The target is an Hpt domain-containing protein from Aestuariicella hydrocarbonica.

Target sequence: MQSAVLEEFRRCADPYVEELSVAIAGQDRSGVRALAHKLKSSCRAIGASALGDQCEVLEQLAEDGSWDKLQALELRVQLLMAKVIEAIDAVVDA

Starting nanobody, numbered sequentially along the chain: QVQLQESGGGLVQAGGSLRLSCAASGSVTSDNLMGWYRQAPGKQREFVAISLSRSTISAGSVKGRFTISRDNAKNTVYLQMNSLEPEDTAVYYCNVVTDDSPYWGQGTQVTVSA

The two are predicted to dock like this:
Amino acid sequence: MQSAVLEEFRRCADPYVEELSVAIAGQDRSGVRALAHKLKSSCRAIGASALGDQCEVLEQLAEDGSWDKLQALELRVQLLMAKVIEAIDAVVDA
Amino acid sequence: QVQLQESGGGLVQAGGSLRLSCAASGSVTSDNLMGWYRQAPGKQREFVAISLSRSTISAGSVKGRFTISRDNAKNTVYLQMNSLEPEDTAVYYCNVVTDDSPYWGQGTQVTVSA
């Protein structure tokens, strides 16, 4: 069960990052909010608290935050996503 | 402080290959995210690929054609670009994301002719 949830998260990670980048580049605030909300929920399923917290901040600021701040949050999400992916890969490959 | 130097861009015919390099100097470790973005004329900057020490995340449009890799000892990230198409024409930017700040390179032009 844990492995299946981790593998599903890993499978979705690349599309999430790409879709978020597209939403930010297209200045699609409702898209940013929806993606942040969905990723936050996925983070809860696997216990990725730091990434989930950043997704909550992104969700809260999506409608009213400056684009400079949203872009900085996107890069922070990417860093934390990559860390989660490394942790998943370490478990799956072990 | 981090300084970034991109290289490897140029003009290539469709179907060709290029290898981009980005060397980071200053306070960079394997725990910092390195990556590639691109911006075509008249378009917004687009995510291409990112790498943390061992993990990578790539855009679906470049999977199978582009490969990100890094040499952690040299703090250098690479983008191997194969099967290039005119749609890949853009300025390619390297970045590094640390805990405090993102850093961006000046960009290197890649032009793919039909």
């Amino acid at each position: 069960m844990q492995s299946a949830v981790l593998e599903e998260f890993r499978r979705c990670a690349d599309p999430y990052v790409e879709e978020l980048s597209v939403a930010i580049a297209g200045q699609d605030r409702s898209g940013v909010r929806a993606l942040a909300h969905k990723l936050k929920s996925s983070c809860r399923a696997i216990g990725a608290s730091a990434l989930g917290d950043q997704c909550e901040v992104l969700e809260q600021l999506a409608e009213d935050g400056s684009w400079d701040k949203l872009q900085a949050l996107e890069l922070r999400v990417q860093l934390l996503m990559a860390k989660v992916i490394e942790a998943i890969d370490a478990v799956v490959d072990a | 402080q981090v300084q970034l130097q991109e290289s490897g861009g140029g003009l290539v015919q469709a179907g060709g290959s290029l290898r981009l390099s980005c060397a980071a100097s200053g306070s960079v470790t394997s725990d910092n995210l390195m990556g590639w973005y691109r911006q075509a004329p008249g378009k917004q900057r687009e995510f291409v690929a990112i790498s943390l020490s061992r993990s990578t995340i790539s855009a679906g449009s470049v999977k199978g054609r582009f490969t990100i890799s890094r040499d952690n000892a040299k703090n250098t990230v690479y983008l191997q670009m194969n099967s290039l198409e005119p749609e890949d024409t853009a300025v390619y930017y390297c970045n590094v994301v640390t805990d405090d700040s993102p850093y961006w390179g000046q960009g290197t032009q890649v032009t793919v002719s039909a």

All structures and outcomes described here are computed predictions, and none comes from an experiment.

The first design carries p.Ile50Val in the binder's CDR2, where isoleucine rests against target Gln78. The change is predicted to be beneficial, and this design replaces the starting nanobody as the baseline. Valine only grazes Gln78, but binder Ile57 gains contact with target Ala82 and Ile85. Removing a little bulk may let CDR2 settle more closely on the target helix.

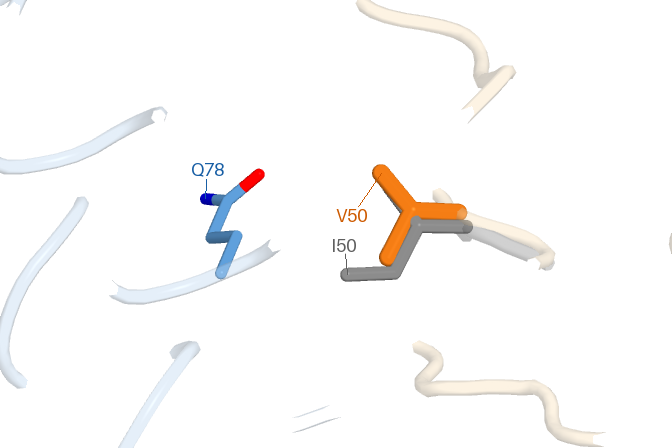
p.Ile50Val beside target Gln78, with the old side chain in gray, the new one in orange and the target in blue. Throughout, dashed lines are the polar contacts of just the one model drawn; some don't hold up in repeat predictions, and the text doesn't count them.

Binder Arg54, also in CDR2, hydrogen bonds to target Glu86 through its backbone. Changing it with p.Arg54Lys is predicted to be neutral, so arginine stays. Lysine keeps the bond and also leans against Glu86. The swap probably matters little because it preserves both the positive charge and a bond that needs no side chain.

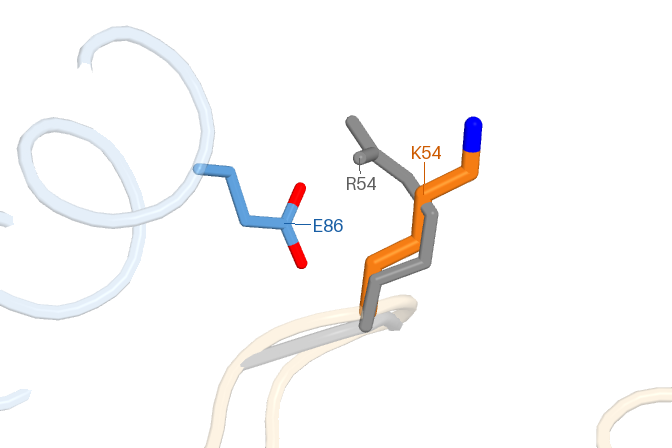
p.Arg54Lys with target Glu86.

In CDR1, p.Leu33Met replaces a leucine that lies against target Gln78 and Leu79. This design is expected to be a weaker binder than the baseline and is set aside. Methionine reaches the same residues, while the salt bridge from binder Asp99 to target Arg76 disappears. The more flexible side chain may fit less snugly, though the contacts do not establish the cause.

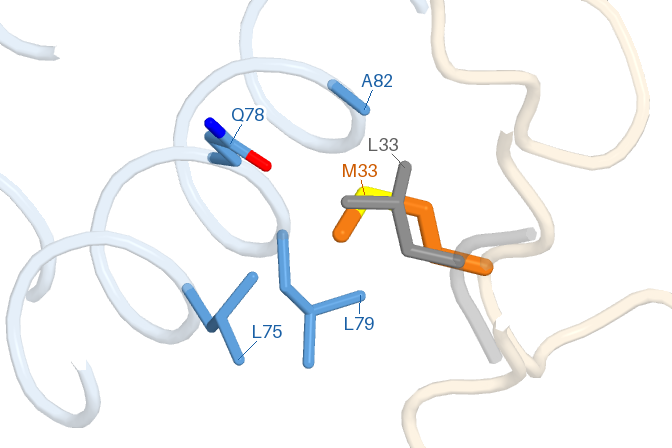
p.Leu33Met among target Leu75, Gln78, Leu79 and Ala82.

The next design combines p.Ile57Thr in CDR2 with p.Asp99Asn in CDR3. Ile57 covers target Asp14, Val17, Met81, Ala82 and Ile85, and Asp99 pairs with target Arg76. A much weaker binder is expected, and neither change is kept.

The nanobody shifts on the target, leaving Thr57 against target Gln78 and Ala82 and Asn99 without a steady partner. Binder Leu33 and Tyr37 leave Gln78 for target Arg76 and Gln71, respectively, and binder Phe47 loses target Val17. Reduced hydrophobic coverage and the missing charge could both contribute.

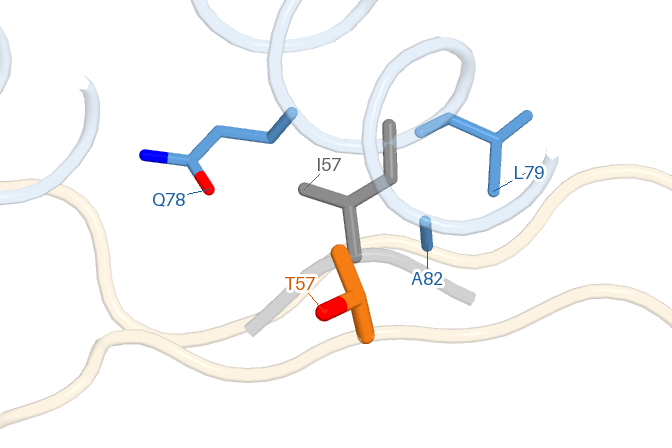
p.Ile57Thr near target Gln78, Leu79 and Ala82, with the old binder laid onto the new pose.

Another design pairs p.Leu33Thr with p.Ile57Thr, altering the leucine on target Gln78 and Leu79 and the isoleucine that spans target Val17, Met81 and their neighbors. The pair is predicted to be strongly deleterious and is dropped. No reliable binding arrangement emerges. Threonine is smaller and more polar than either original residue, so hydrophobic packing may suffer at both sites.

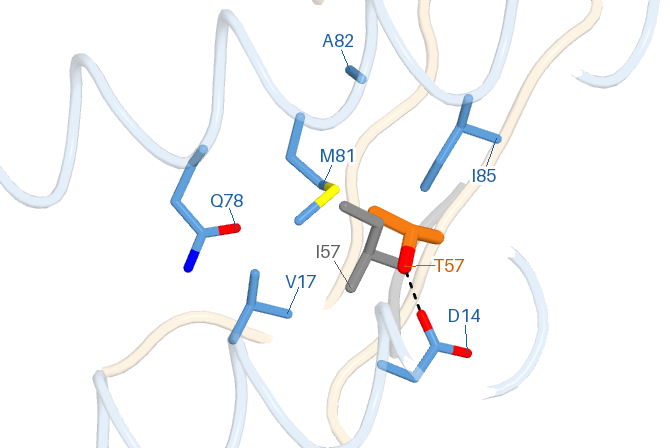
p.Ile57Thr with target Asp14, Val17, Gln78, Met81, Ala82 and Ile85.

Ser55 in the binder's CDR2 hydrogen bonds to the backbone of target Ala82, sits against target Ile85 and Glu86, and bonds to Glu86 through its own backbone. With p.Ser55Val, the nanobody is expected to be a far weaker binder, so serine remains. The model cannot place this design with confidence. Valine lacks the hydroxyl and adds a branch, which suggests that this closely fitted site needs a small hydrogen-bonding side chain.

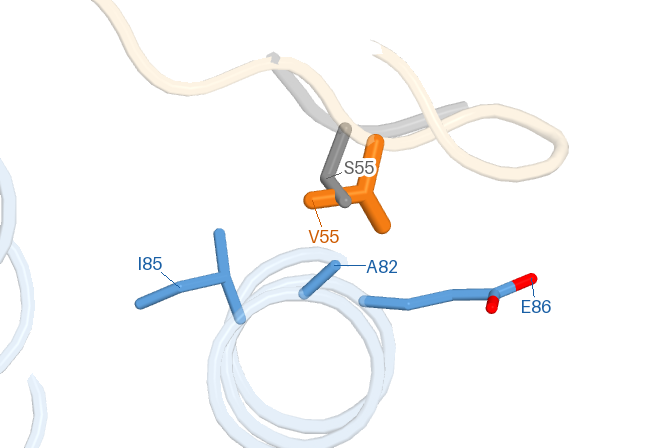
p.Ser55Val next to target Ala82, Ile85 and Glu86.

On its own, p.Asp99Val changes the CDR3 aspartate that forms a salt bridge with target Arg76. The predicted effect is severely deleterious, and the baseline stands. There is no dependable complex to inspect. Like the earlier asparagine, valine removes a negative charge near a basic residue of the target, although an effect on the loop's shape is also possible.

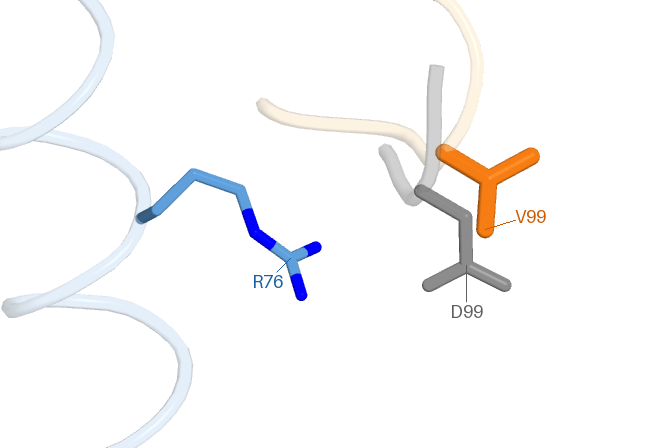
p.Asp99Val and target Arg76, with the variant laid onto the earlier design's pose.

Next, p.Ser55Asn comes with p.Val97Leu. Ser55 nestles against target Ala82, Ile85 and Glu86, while Val97 in CDR3 contacts target Leu75 and Leu79. This design is expected to be a much weaker binder and goes no further. Its position on the target is unresolved. Each change keeps the general character of its side chain but enlarges it, so crowding at either site is plausible.

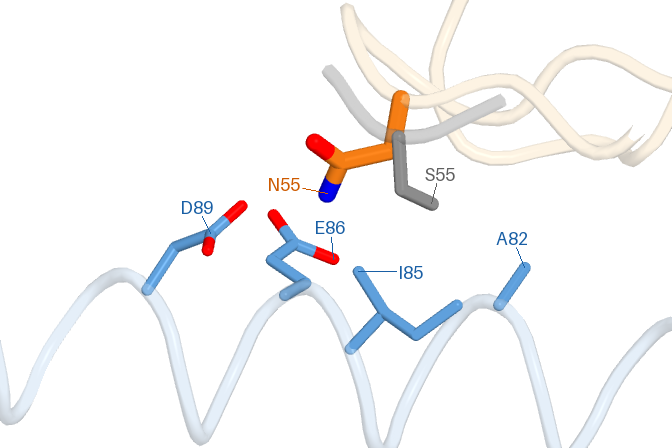
p.Ser55Asn with target Ala82, Ile85, Glu86 and Asp89.

Adjacent CDR2 residues change in p.Leu52Phe and p.Ser53Asn. Leu52 lies across target Ala82, Lys83 and Glu86, and Ser53 hydrogen bonds to Glu86 through both backbone and side chain. Together the changes are predicted to be highly deleterious, and both are discarded. The model finds no convincing placement. The ring may be too bulky, or asparagine may reach past the spot where serine bonds, and this design cannot tell the two apart.

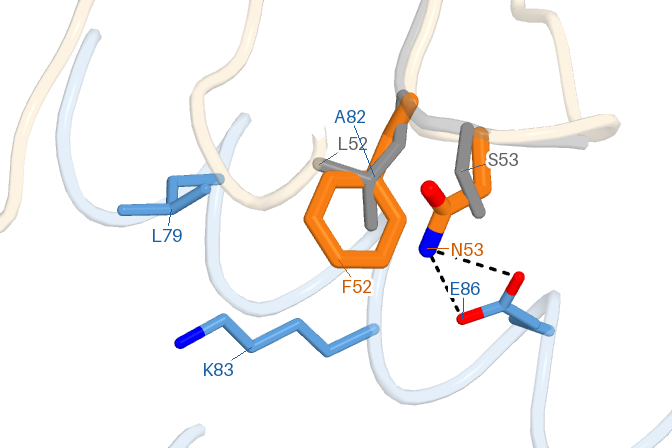
p.Leu52Phe and p.Ser53Asn near target Leu79, Ala82, Lys83 and Glu86.

In the same loop, p.Ser53Thr and p.Ser55Lys replace the serines that hydrogen bond to target Glu86, with Ser55 also bonding to the backbone of target Ala82. The result is expected to be a far weaker binder, and the serines stay. No trustworthy complex is predicted. Lysine might seem suited to an acidic neighborhood, but like valine and asparagine it may be too large for position 55. The threonine's share is unknown.

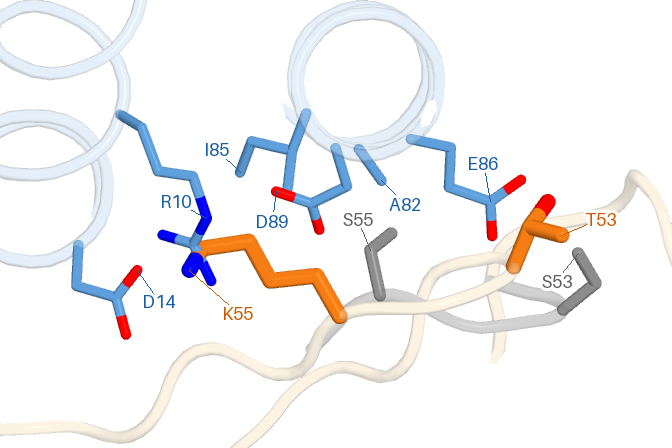
p.Ser53Thr and p.Ser55Lys laid onto the earlier design's pose, near target Arg10, Asp14, Ala82, Ile85, Glu86 and Asp89.

Binder Asp31 in CDR1 only brushes target Leu79 and Lys83. Lengthening it through p.Asp31Glu is predicted to be neutral and leaves the baseline as it is. Glutamate just grazes Leu79, and a conservative swap at the rim probably changes little. Binder Arg54 gains packing against target Glu86, while binder Asp99 loses its salt bridge to target Arg76. That particular pairing therefore seems dispensable, even if the aspartate itself matters.

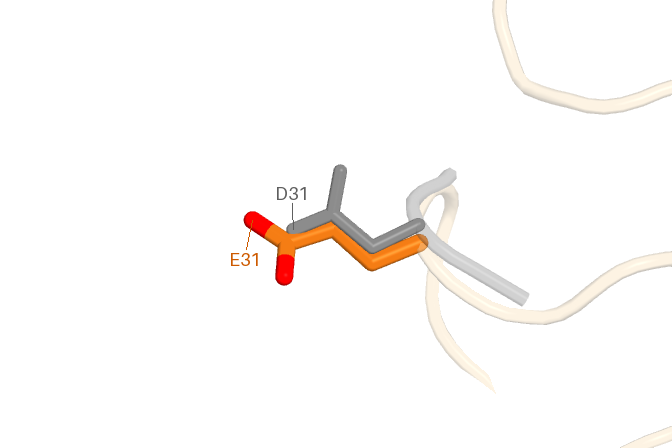
p.Asp31Glu, with no target residue close enough to be drawn.

The following design joins p.Leu33Ile, at the contact with target Gln78 and Leu79, to p.Ile57Tyr, over the patch around target Val17, Met81 and Ile85. Predictions mark the combination as strongly deleterious, and it is not retained. The nanobody takes up no well-defined position. Tyrosine may overfill its site, and isoleucine branches closer to the backbone than leucine does, so either could spoil the fit.

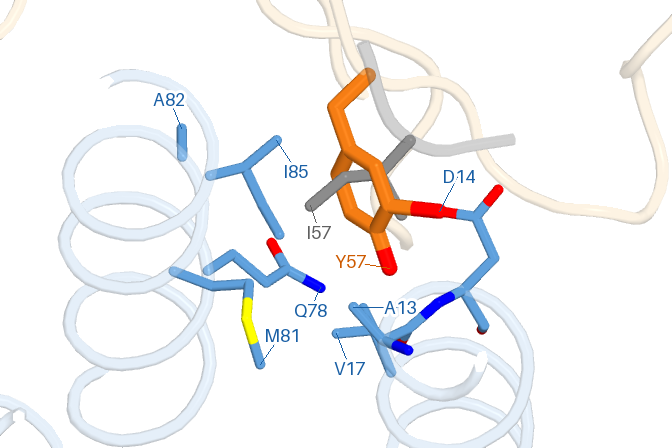
p.Ile57Tyr among target Ala13, Asp14, Val17, Gln78, Met81, Ala82 and Ile85.

Ser58 in the binder's CDR2 uses its backbone to hydrogen bond to target Asp14. Removing its side chain with p.Ser58Gly is predicted to be neutral, and the baseline keeps serine. Glycine makes the same bond, which suggests the hydroxyl contributes little. Elsewhere, binder Arg54 picks up packing on target Glu86, and binder Lys63 loses its packing on Asp14.

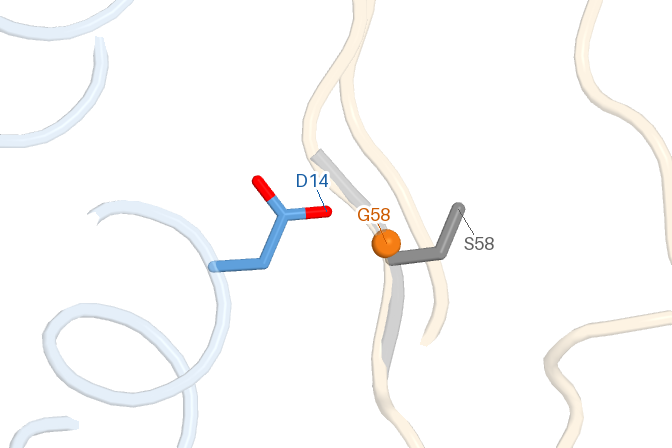
p.Ser58Gly beside target Asp14.

At the same position, p.Ser58His puts a ring on the residue whose backbone bonds to target Asp14. The expected result is a weaker binder, and the change is not adopted. The backbone bond survives, but binder Ile57 loses target Ala82 and binder Lys63 no longer packs on Asp14. Since glycine also costs that Lys63 contact, the likelier explanation is that the larger side chain nudges neighboring Ile57.

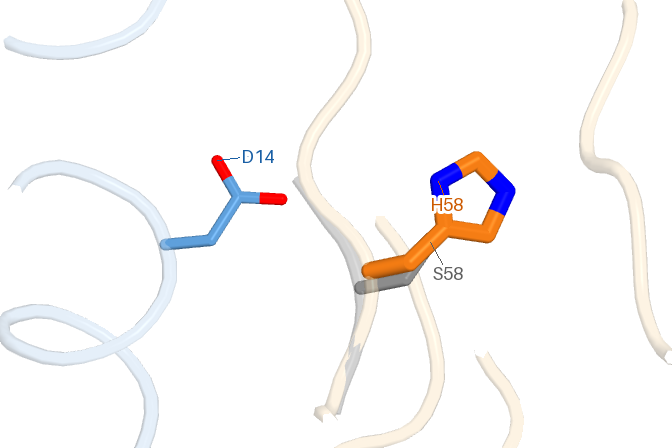
p.Ser58His beside target Asp14.

In CDR3, p.Thr98Ser is combined with p.Pro102Gln. Thr98 barely reaches target Arg76 and Leu79, while Pro102 rests on target Leu75. This design is expected to be a stronger binder and becomes the baseline, carrying both changes along with Val50.

Ser98 only skims Leu79. Gln102 keeps the Leu75 contact, extends to target Ala72 and hydrogen bonds to its backbone, while the bridge from binder Asp99 to Arg76 is lost. Glutamine's longer reach is a plausible source of the gain, but neither change is tested alone.

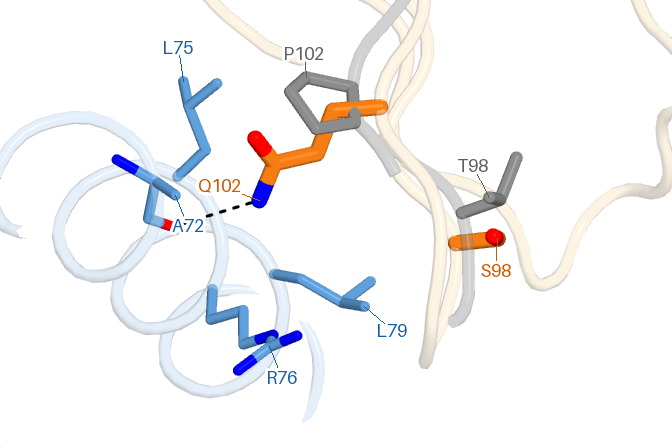
p.Thr98Ser and p.Pro102Gln with target Ala72, Leu75, Arg76 and Leu79.

Back in CDR2, p.Arg54Gly accompanies p.Ser58Tyr. In the current baseline, Arg54 lies against target Glu86 and bonds to it through the backbone, and the backbone of Ser58 bonds to target Asp14. The pair is predicted to be severely deleterious and is left behind. No credible docking results. Glycine may loosen the loop around Glu86, and tyrosine may crowd position 58 as histidine seems to.

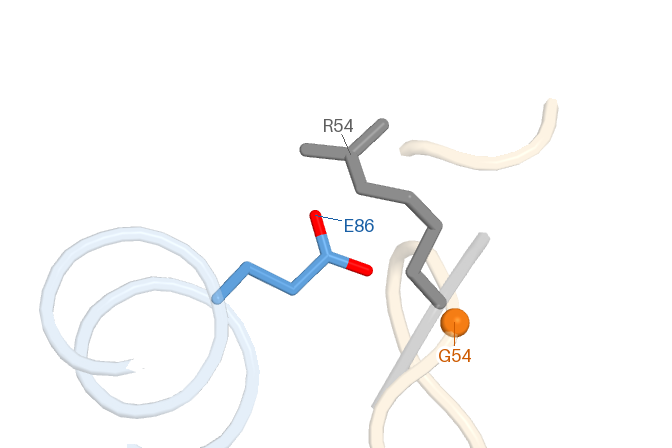
p.Arg54Gly and target Glu86, with the variant laid onto the earlier design's pose.

With p.Ile57Arg and p.Val97Arg, charges replace the isoleucine over target Val17, Met81 and their neighbors and the valine on target Leu75 and Leu79. The design is expected to be a much weaker binder, so the baseline holds.

Arg57 forms a salt bridge with target Asp14, hydrogen bonds to target Gln78 and touches Met81, but gives up Val17, Ala82 and Ile85. Arg97 keeps only Leu75. Binder Leu33 and Tyr37 also lose Gln78, and binder Phe47 loses Val17. The new polar bonds apparently cannot repay the lost packing.

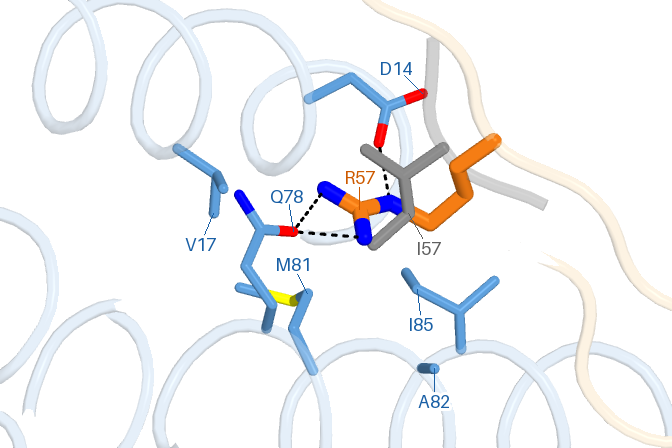
p.Ile57Arg among target Asp14, Val17, Gln78, Met81, Ala82 and Ile85.

In CDR1, p.Asp31Ile and p.Leu33Ile alter the aspartate that brushes target Leu79 and Lys83 and the leucine that contacts target Gln78 and Leu79. A strongly deleterious effect is predicted, and neither change carries forward. The model offers no reliable complex. Isoleucine at position 33 appears here for a second time, hinting that leucine's shape matters, but the loss of charge at position 31 could also be responsible.

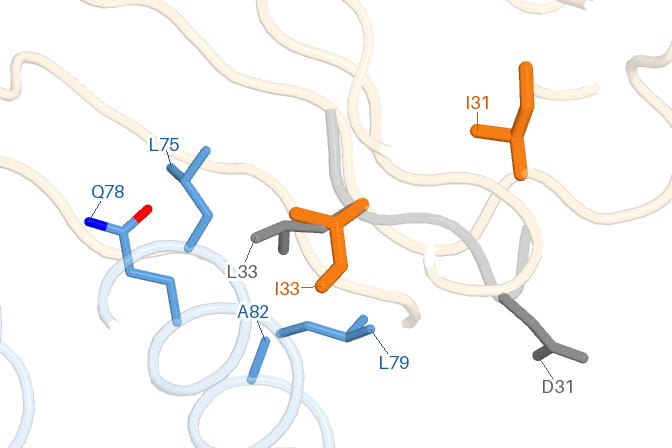
p.Asp31Ile and p.Leu33Ile laid onto the earlier design's pose, near target Leu75, Gln78, Leu79 and Ala82.

At the base of the binder's CDR3, p.Asn95Leu replaces an asparagine that hardly touches target Leu75. The change is predicted to be beneficial and enters the baseline. Leucine now packs against Leu75, probably a better match for that nonpolar side chain than an amide. Binder Gln102 loses its hydrogen bond to the backbone of target Ala72, so the gain does not depend on keeping that bond.

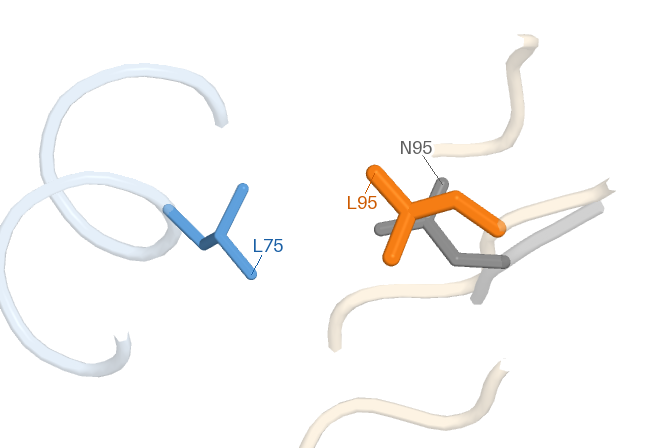
p.Asn95Leu next to target Leu75.

This design is the best overall. It carries p.Ile50Val, p.Asn95Leu, p.Thr98Ser and p.Pro102Gln, has a confidently modelled interface, and is expected to be a far stronger binder than the starting nanobody.

Final sequence: QVQLQESGGGLVQAGGSLRLSCAASGSVTSDNLMGWYRQAPGKQREFVAVSLSRSTISAGSVKGRFTISRDNAKNTVYLQMNSLEPEDTAVYYCLVVSDDSQYWGQGTQVTVSA

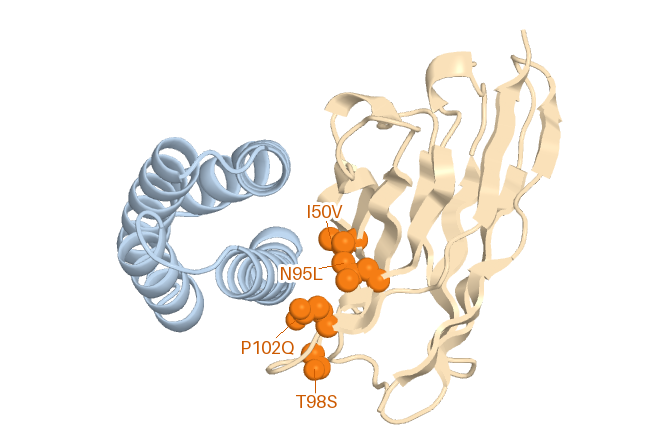
The whole final complex, with the target in pale blue, the binder in pale orange and the side chains that differ from the start as orange spheres.

For this helical target surface, the predictions favor closely fitted hydrophobic side chains. Binder Ile57 covers target Val17, Met81, Ala82 and Ile85, with binder Leu52 also on Ala82. Binder Leu33 and Val97 cover target Leu79, and binder Leu95, Val97, Tyr37 and Gln102 gather around target Leu75. In the framework, Tyr37 hydrogen bonds to target Gln78 and Phe47 spans target Val17, Glu18, Ser21 and Gln78. Nearby, at binder position 50, valine is preferred to isoleucine.

The favored polar contacts rely heavily on the backbone and on small residues. Binder positions 53 to 55 hold target Glu86, with serine at both ends, and the backbones of binder Ser58 and Gly60 bond to target Asp14 and Glu18. Binder Lys63 adds a salt bridge to Asp14. Aspartate is favored at binder position 99, where it ends up pairing with target Lys83 and bonding to target Arg76 through its backbone.

The predictions argue against bulk at binder positions 55 and 58, against removing the charge at 99, and against replacing Leu33. They also disfavor polar, charged or aromatic replacements for Ile57 and larger residues at 52, 53 and 97, though that evidence comes only from paired changes. Conservative swaps at 31 and 54 are tolerated, while the predicted gains come from a small trim at position 50 and from changes to CDR3 around target Leu75.